# Residue replacements in a nanobody designed against yeast YMR310C

The target is YMR310C, a putative methyltransferase from Saccharomyces cerevisiae. The site considered here combines helices, loops and a short stretch of strand.

Target sequence: MSSTRKFKKVEKPLSQTRHYSLCIPTTLVSDCRNLSQITHKVYQVAKFASLFNVSEVVILEDNSQVDATKKKISTAKLILALLQYFVTPPYLRNTVFNEKFRPYLTAASKLPRLSTLPFTRYQKQDHGRYREGLTIKMQKPTLARKKIGKVFKQTKYINIGKSKALALQSQLVPINARVTIDTITRKIVSPQEAYGDFTGLDSQYGYYTRIASSFTDLFMKGPLKEGYTQSVYVPLTTRDTSIPELSSLPTAETNPHILLVFSTWDTLARAFKLDQDQFVDCQGPQEFFDAQLPCPVSNSDVADAIPMTLTTLSTVF

Starting nanobody (VHH, 122 residues): DVQLVESGGGLVQPGGSLRLSCAASGFTFSNYAVGWFRQAPGKEREFIGAISGSGKSIYYADSVKGRFTISRDNSKNTLYLQMNSLRPEDTAVYYCAAQRFKSLKPSGYDYWGQGTLVTVSS

Predicted structure:
């Protein structure tokens, strides 16, 4: 029986790198007049977030845009769905996104795939050992000894975009979860083990996404147990603040998590005001930032500021 | 060496009070914002609140606002957490932490204490 060459176990697989989280406001799309323009703006964000291996994209809701109109998807949920769409393997898109979202994704389906993602390269359909999947309900209702009204919340079956679902070796996992799979051992693996150059936060390849409904949600309720190592304001317009200019970043060897907040001051002030009952004698949003960067171009668009900022951080700092 | 040492943990009945202290050494205490965290069994670490280097700005999480008070004494290099109206869900290991900047922020803590256990039960 031939043995396959096993990868050497890395005792301390340190992704000794700087991990970035991008905060983008819903005002990102305030100048967009239709779904196509919104989709293109969010595509630019997804493109550069993927290119620079960004760990997280956080959508900060700006209440000035939240219309209480019933029947419409909120701007934050639309941006979230689009960001998730662009990092979803094409073979999973019809199962990840329910039919309610299809009208909002029509323009996105026409945009080029993000070639930096390992699972979007069509011409090399040798999926190799590792593959992205979606956990799905068990197929046989008779497997449940309980009453039919109870739905199983766990499964061993994974949709990997092939004619048959892959069964996990001996593991049950929650349904409707994106996972990275070793198709040989039939086990869930980390994206780092599968692809190597992963800086994301979870069991799936790509940036993590969330909505921050408030200022404190942005800083306090992220997926990072220890929070962000450093929070940096990236202004979109020239404005004096009391935040010191960025002089250094923590070294890559410490695996820092750096939050970059792309916003106007007015957006931050509105978000802060919604939470001000959380604070005693706090002077303002400036107290939540360790540093700021200069405005890269007067009246910068968030989608343009992202690659300019990330390039500066990788080459200058 | 930078050290943060929590004390004052223990067993207390629901509705009771407890005061935690965090003694700091090995750095200029007033140059650092400091905060309290807690971790209940089986749960993720939770940020409770923070106080700026000067002591003028304080943040409290919703779960503890109105019941807990953070203060500091820069002459004694000590951070305090006064806990009132304690509930069983406040049972956790409590950590103090310090960050290099004077500004109030909820994240980026460089130095951590070992923790002190608080148990709230009848």
């Amino acid at each position: 029986m031939s043995s396959t060459r096993k990868f050497k176990k890395v005792e301390k697989p340190l992704s000794q790198t700087r991990h970035y989280s991008l905060c983008i406001p819903t005002t990102l799309v305030s100048d967009c007049r239709n779904l196509s323009q919104i989709t293109h703006k969010v595509y630019q964000v997804a493109k550069f977030a993927s290119l620079f291996n960004v760990s997280e994209v956080v959508i900060l809701e700006d209440n000035s845009q939240v219309d209480a109109t019933k029947k419409k998807i909120s701007t934050a949920k639309l941006i979230l769905a689009l960001l998730q769409y662009f990092v979803t393997p094409p073979y999973l898109r019809n199962t990840v996104f329910n039919e309610k979202f299809r009208p909002y994704l029509t323009a996105a389906s026409k945009l080029p795939r993000l070639s930096t993602l390992p699972f979007t390269r069509y011409q090399k359909q040798d999926h190799g050992r590792y593959r992205e999947g979606l956990t799905i309900k068990m197929q046989k209702p008779t497997l449940a000894r309980k009453k039919i009204g109870k739905v199983f919340k766990q499964t061993k079956y994974i949709n990997i975009g092939k004619s048959k679902a892959l069964a996990l070796q001996s593991q049950l996992v929650p349904i409707n979860a994106r996972v990275t799979i070793d198709t040989i051992t039939r086990k869930i693996v980390s994206p780092q083990e599968a692809y190597g150059d992963f800086t994301g936060l979870d069991s799936q390849y790509g940036y993590y996404t969330r909505i921050a409904s408030s200022f404190t949600d942005l800083f306090m309720k992220g997926p990072l147990k220890e929070g962000y190592t450093q929070s940096v304001y990236v202004p979109l317009t020239t404005r004096d603040t009391s935040i010191p200019e960025l002089s250094s970043l923590p070294t890559a060897e410490t695996n820092p998590h750096i939050l970059l907040v792309f916003s106007t001051w007015d957006t931050l002030a509105r978000a802060f005001k919604l939470d001000q009952d959380q604070f005693v004698d706090c002077q303002g949003p400036q107290e939540f930032f360790d540093a700021q960067l200069p405005c890269p171009v007067s009246n910068s668009d968030v989608a343009d500021a992202i690659p300019m900022t990330l390039t500066t951080l990788s080459t200058v700092f | 060496d930078v050290q943060l040492v929590e004390s004052g943990g223990g067993l207390v009945q629901p509705g009771g009070s407890l005061r935690l202290s965090c003694a700091a050494s090995g750095f200029t205490f007033s140059n650092y914002a400091v905060g309290w965290f807690r971790q209940a069994p089986g749960k993720e670490r939770e940020f409770i609140g923070a106080i700026s280097g000067s002591g003028k700005s304080i943040y409290y999480a919703d779960s503890v606002k109105g019941r807990f008070t953070i203060s500091r004494d820069n002459s004694k290099n000590t951070l305090y957490l006064q806990m009132n109206s304690l509930r069983p869900e406040d049972t956790a290991v409590y950590y103090c932490a310090a960050q290099r900047f004077k500004s109030l922020k909820p994240s980026g803590y460089d130095y951590w204490g070992q923790g002190t256990l608080v148990t709230v039960s009848s």

The site lies mainly within target segments T216 to S231 and D277 to D290, which mix hydrophobic, polar and charged side chains. Numbering runs sequentially along each chain and follows no antibody scheme. All structures and effects on binding described here are computed predictions, with no laboratory measurement behind them.

Each mutant derives from the parent sequence, meaning the best design up to that point, and all replacements are in the nanobody. The first parent is the starting design, which has no reliably predicted binding orientation.

## Mutant 1: R to K at position 100

This mutant scores as poorly as the parent sequence and is not kept. The CDR3 replacement preserves the positive charge, and neither version can be placed on the target with confidence.

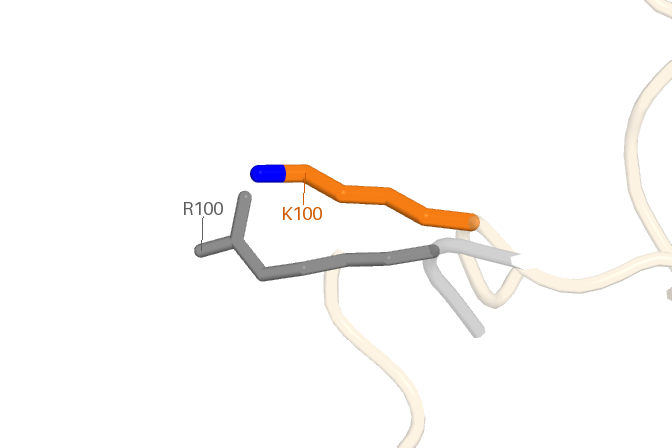
R to K at position 100, with the old side chain gray and the new one orange; target residues, blue in close-ups, are too distant to be drawn here. These views use one predicted model apiece and draw its polar contacts as dashes; the text follows the consensus of the predictions, so the two can differ.

## Mutant 2: F to N at position 101, S to H at 103, L to Y at 104

By the score, the design remains equally poor, and the parent sequence stands. CDR3 loses one aromatic ring and gains two more polar ones, but no dependable interface emerges.

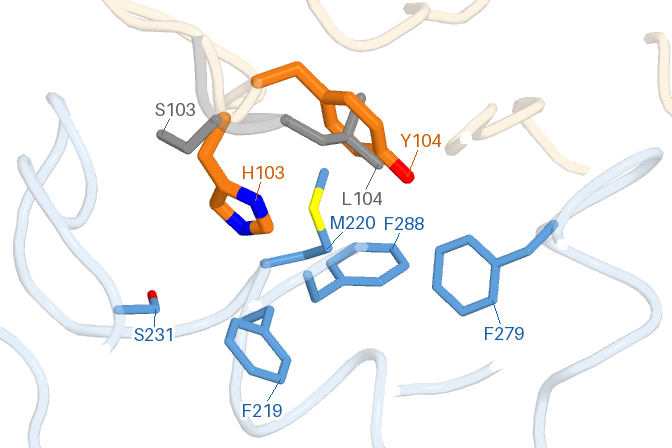
S to H at position 103 and L to Y at 104 near target F219, M220, F279 and F288, with the old binder superposed on the new pose.

## Mutant 3: F to R at position 27, K to Y at 105

Predicted binding is again no better, so neither replacement is retained. Adding a positive charge to CDR1 while removing one from CDR3 leaves the orientation unresolved.

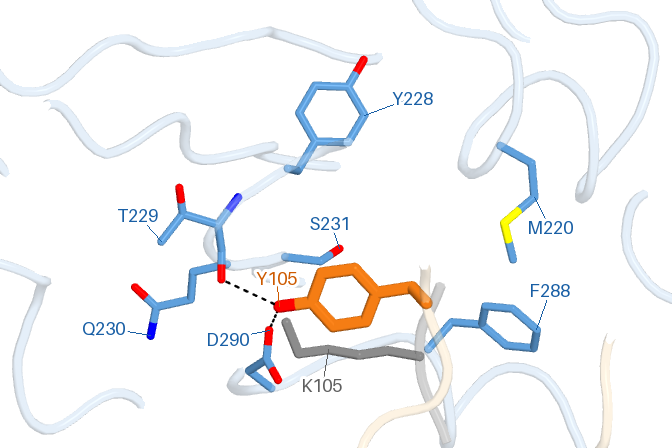
K to Y at position 105, with target M220, Y228, Q230, F288 and D290.

## Mutant 4: D to V at position 62, F to T at 101

This mutant is a far better predicted binder and becomes the parent sequence. A defined interface now appears, in which framework V62 rests against target Q278, and CDR3 T101 touches and hydrogen bonds to target D290.

Removing an aspartate may ease the approach to a segment rich in acidic residues, and a polar side chain may suit D290 better than phenylalanine does. Because the replacements arrive together, neither can be credited alone.

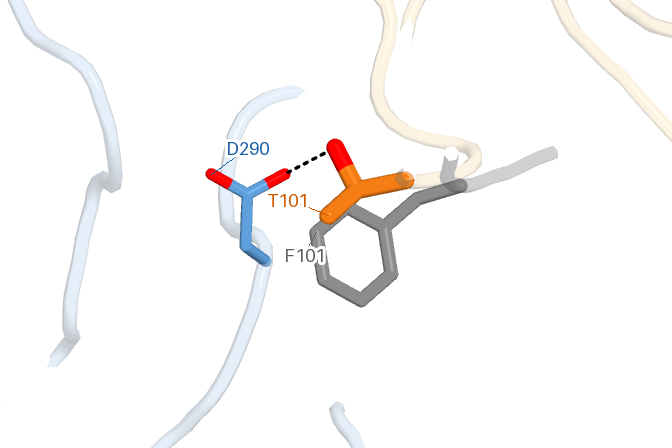
F to T at position 101, beside target D290.

## Mutant 5: V to D at position 62, T to F at 101, K to R at 105

Predicted affinity is far lower, and the mutant is discarded. In the parent sequence, CDR3 K105 lies against target F219 and Q230 and forms a salt bridge with D290. The mutant has no trustworthy orientation, so neither these contacts nor those at positions 62 and 101 can be followed. Two replacements restore the starting residues, which could account for the loss without any harm from arginine.

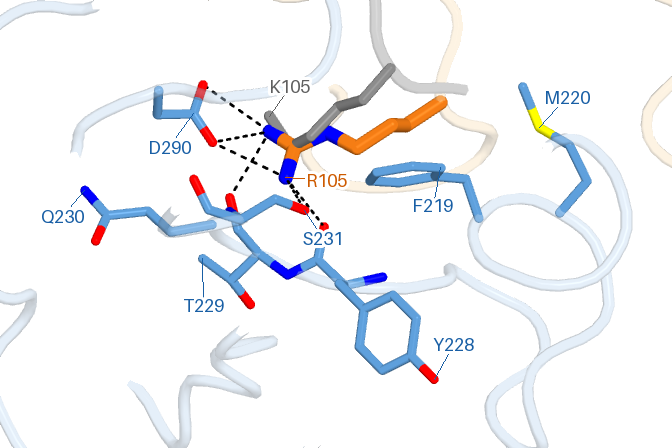
K to R at position 105, with target F219, Y228, Q230 and D290.

## Mutant 6: T to R at position 101, K to G at 102, L to I at 104, S to T at 107

Together these CDR3 replacements are expected to enhance affinity, and all four enter the parent sequence. R101 gives up the threonine's hydrogen bond but lies against both target Q230 and D290. Its charge may complement D290, although no salt bridge is modelled. Position 102 makes no stable contact before or after.

I104 keeps the main-chain hydrogen bond to target E287 and the packing against E287 and F288. T107, like serine, meets target G227 and Y228 and hydrogen bonds to the Y228 backbone. These two β-branched residues may steady the loop, but their contributions are not isolated.

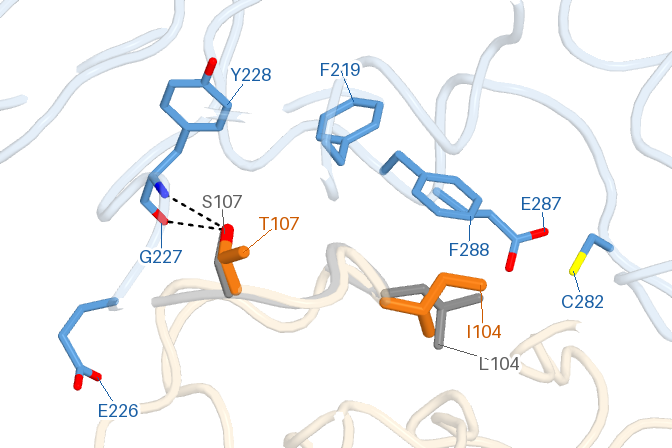
S to T at position 107 and L to I at 104, with target G227, Y228, E287 and F288.

## Mutant 7: K to G at position 56, Y to F at 59, R to K at 100

The score is essentially unchanged, and the parent sequence stays. In CDR2, position 56 only grazes the target near V280 and D281 in either form. F59 retains the tyrosine's contacts with target T216, Q278, F279 and F288 and adds M220, while position 100 has no lasting contact. Elsewhere, nanobody E44 gains a salt bridge to target K225, and nanobody S103 loses contact with target F289.

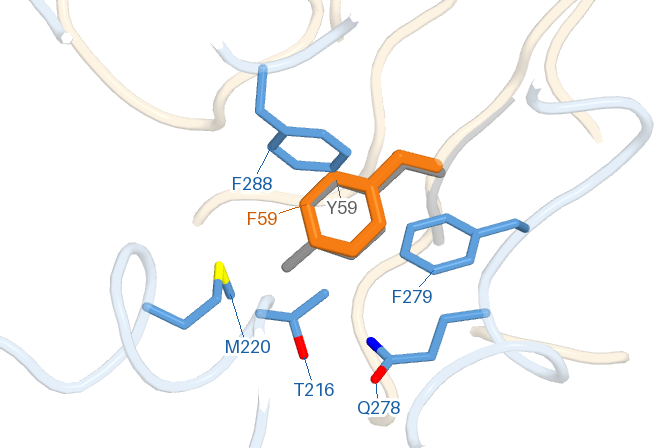
Y to F at position 59, among target T216, M220, Q278, F279 and F288.

## Mutant 8: S to K at position 57, K to H at 105

The mutant is far inferior by the score and is dropped. It can no longer be positioned reliably. In the parent sequence, CDR2 S57 touches target C282 and hydrogen bonds to E287 and the D281 backbone, an arrangement for which lysine is probably too long. Histidine at 105, shorter than lysine and mostly neutral, is unlikely to preserve the salt bridge to target D290. Either replacement could be responsible.

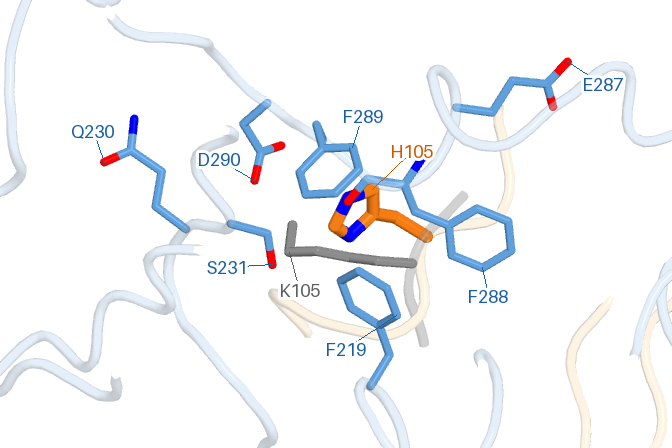
K to H at position 105, with target F219, Q230, S231, F288 and D290.

## Mutant 9: I to M at position 58, K to M at 105, P to Y at 106

A far poorer predicted binder results, with no dependable orientation, and the parent sequence is kept. There, CDR2 I58 packs against target V280 and pairs with its backbone, while CDR3 P106 sits against target F219, M220 and F288. Methionine at 105 cannot form a salt bridge, tyrosine at 106 adds bulk and removes proline's rigidity, and methionine at 58 is more flexible than isoleucine. Their effects cannot be separated.

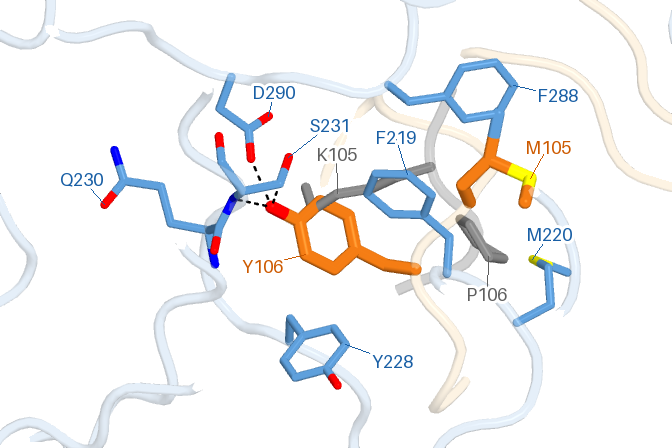
K to M at position 105 and P to Y at 106, with target F219, M220, F288 and D290.

## Mutant 10: V to E at position 64, R to K at 100, T to M at 107

Predicted affinity is about the same, and the mutant is not adopted. Framework position 64 and CDR3 position 100 make no persistent contact. M107 still meets target G227 and Y228 and reaches F219, but forfeits the hydrogen bond to Y228. The salt bridge from nanobody E44 to target K225 appears, while nanobody F47, R101 and S103 lose some packing. Gains and losses may cancel.

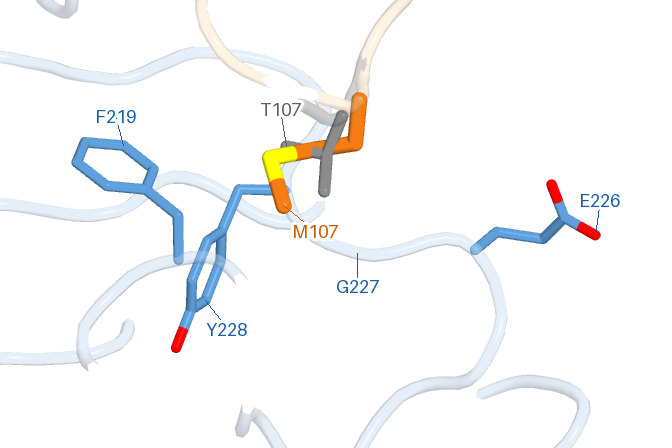
T to M at position 107, with target F219, E226, G227 and Y228.

## Mutant 11: Y to F at position 59, V to E at 64, R to K at 100

This combination is slightly superior by the score and becomes the parent sequence. F59 again adds target M220 to its contacts, whereas E64 and K100 have no steady partner. Nanobody E44 bridges to target K225, but nanobody F47, S103 and K105 lose contact with target M220, F289 and F219, respectively.

A ring without a hydroxyl may better suit this largely hydrophobic patch. Any benefit appears to depend on context, since mutant 7 also carries F59 and shows no gain.

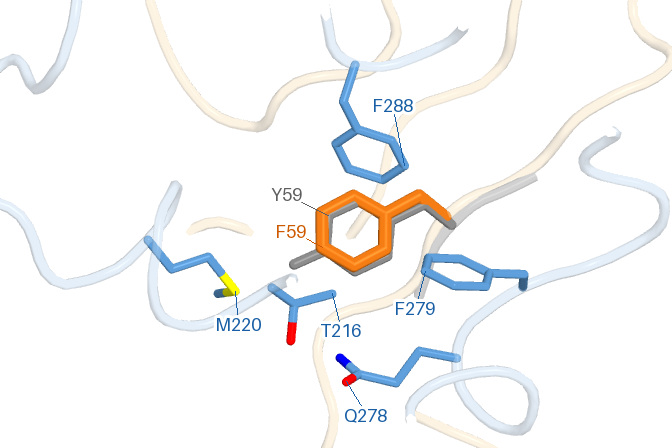
Y to F at position 59, surrounded by target T216, M220, Q278, F279 and F288.

## Mutant 12: A to S at position 50, K to Y at 100, D to Q at 110

No appreciable change in affinity is expected, so the parent sequence remains. Neither CDR2 position 50 nor CDR3 positions 100 and 110 engage the target steadily, before or after. Elsewhere, nanobody A61 gains contacts with target M220 and Q278, and nanobody S103 hydrogen bonds to the target F288 backbone, while nanobody V62 and R101 lose their packing.

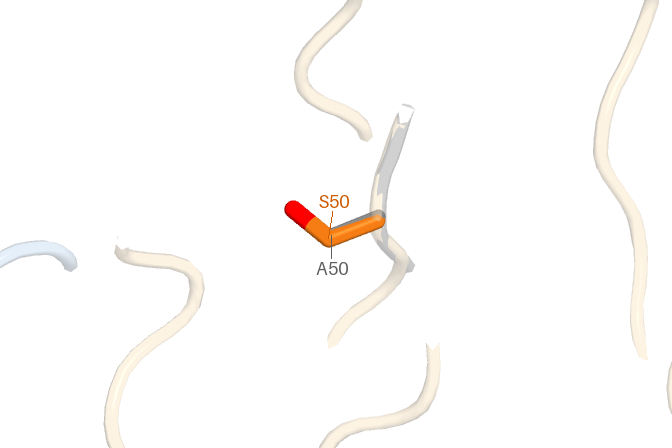
A to S at position 50, with no target residue near enough to be drawn.

## Mutant 13: F to Y at position 59, K to Y at 100, D to Q at 110

These replacements are expected to reduce affinity and are not carried forward. Y59 loses the contact with target M220. Nearby, nanobody S57 exchanges its hydrogen bonds to target D281 and E287 for one to the Q283 backbone, and nanobody Y60 loses a hydrogen bond to target Q278.

The replacements at 100 and 110 still make no stable contact and are tolerated in mutant 12. This points to the restored hydroxyl as the likely cause, although the two mutants also differ at position 50.

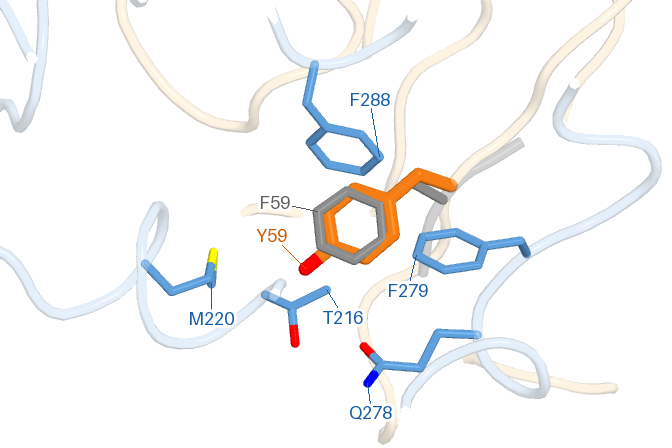
F to Y at position 59, with target T216, M220, Q278, F279 and F288.

## Mutant 14: A to S at position 50, S to R at 54, K to G at 56

The mutant scores about level with the parent sequence, which is retained. These CDR2 positions are peripheral: 50 and 54 have no stable partner, and 56 only brushes target V280 and D281 in both forms. Nanobody S103 gains packing against target F289 and D290 without evident benefit.

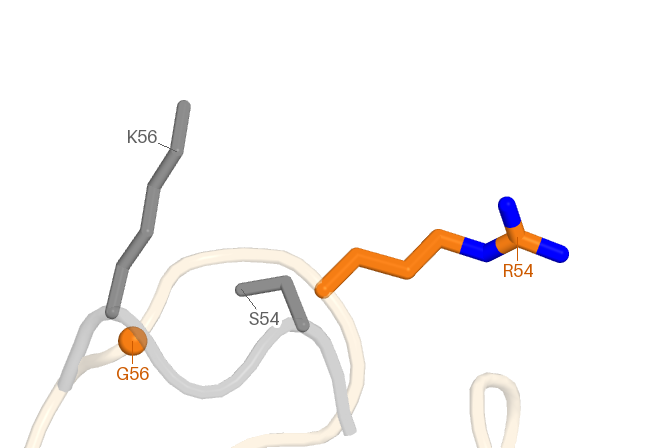
K to G at position 56 and S to R at 54, with no target residue close enough to be shown.

## Final design and preferences of the site

The best design is mutant 11, a far better predicted binder than the start, with a confidently modelled interface. It differs from the start by F59, V62, E64, K100, R101, G102, I104 and T107.

Final sequence: DVQLVESGGGLVQPGGSLRLSCAASGFTFSNYAVGWFRQAPGKEREFIGAISGSGKSIFYAVSEKGRFTISRDNSKNTLYLQMNSLRPEDTAVYYCAAQKRGSIKPTGYDYWGQGTLVTVSS

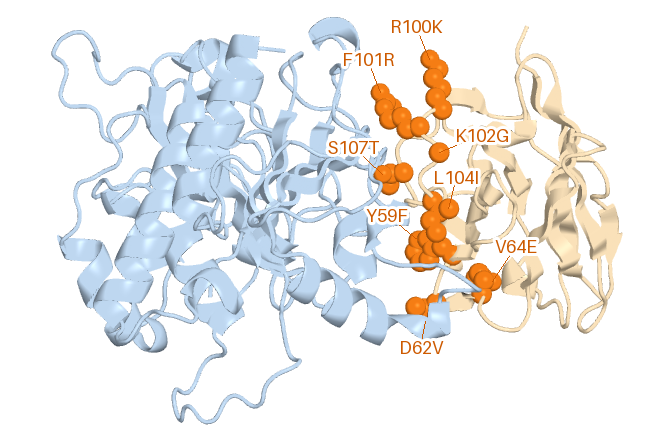
The final complex, with the target pale blue, the nanobody pale orange and side chains that differ from the start as orange spheres.

The predictions favor a nanobody that pairs its backbone with the target's, through positions 58, 60, 104 and 108 to target V280, Q278, E287 and Y228, respectively. Nonpolar F59 and P106 cover the patch formed by target F219, M220, F279 and F288. Small hydroxyl-bearing residues at 57 and 107 supply hydrogen bonds, although methionine is tolerated at 107. Charges are complementary, with K105 and R101 at target D290, and framework E44 and R45 opposite target K225 and E226.

The predictions disfavor aspartate at 62 combined with phenylalanine at 101, preferring valine and a polar or basic residue there. They also argue against tyrosine at 59 and, from combined replacements only, against a long side chain at 57 or the loss of I58, K105 or P106. The replacements tried at peripheral positions 50, 54, 56, 100 and 110 offer little predicted gain.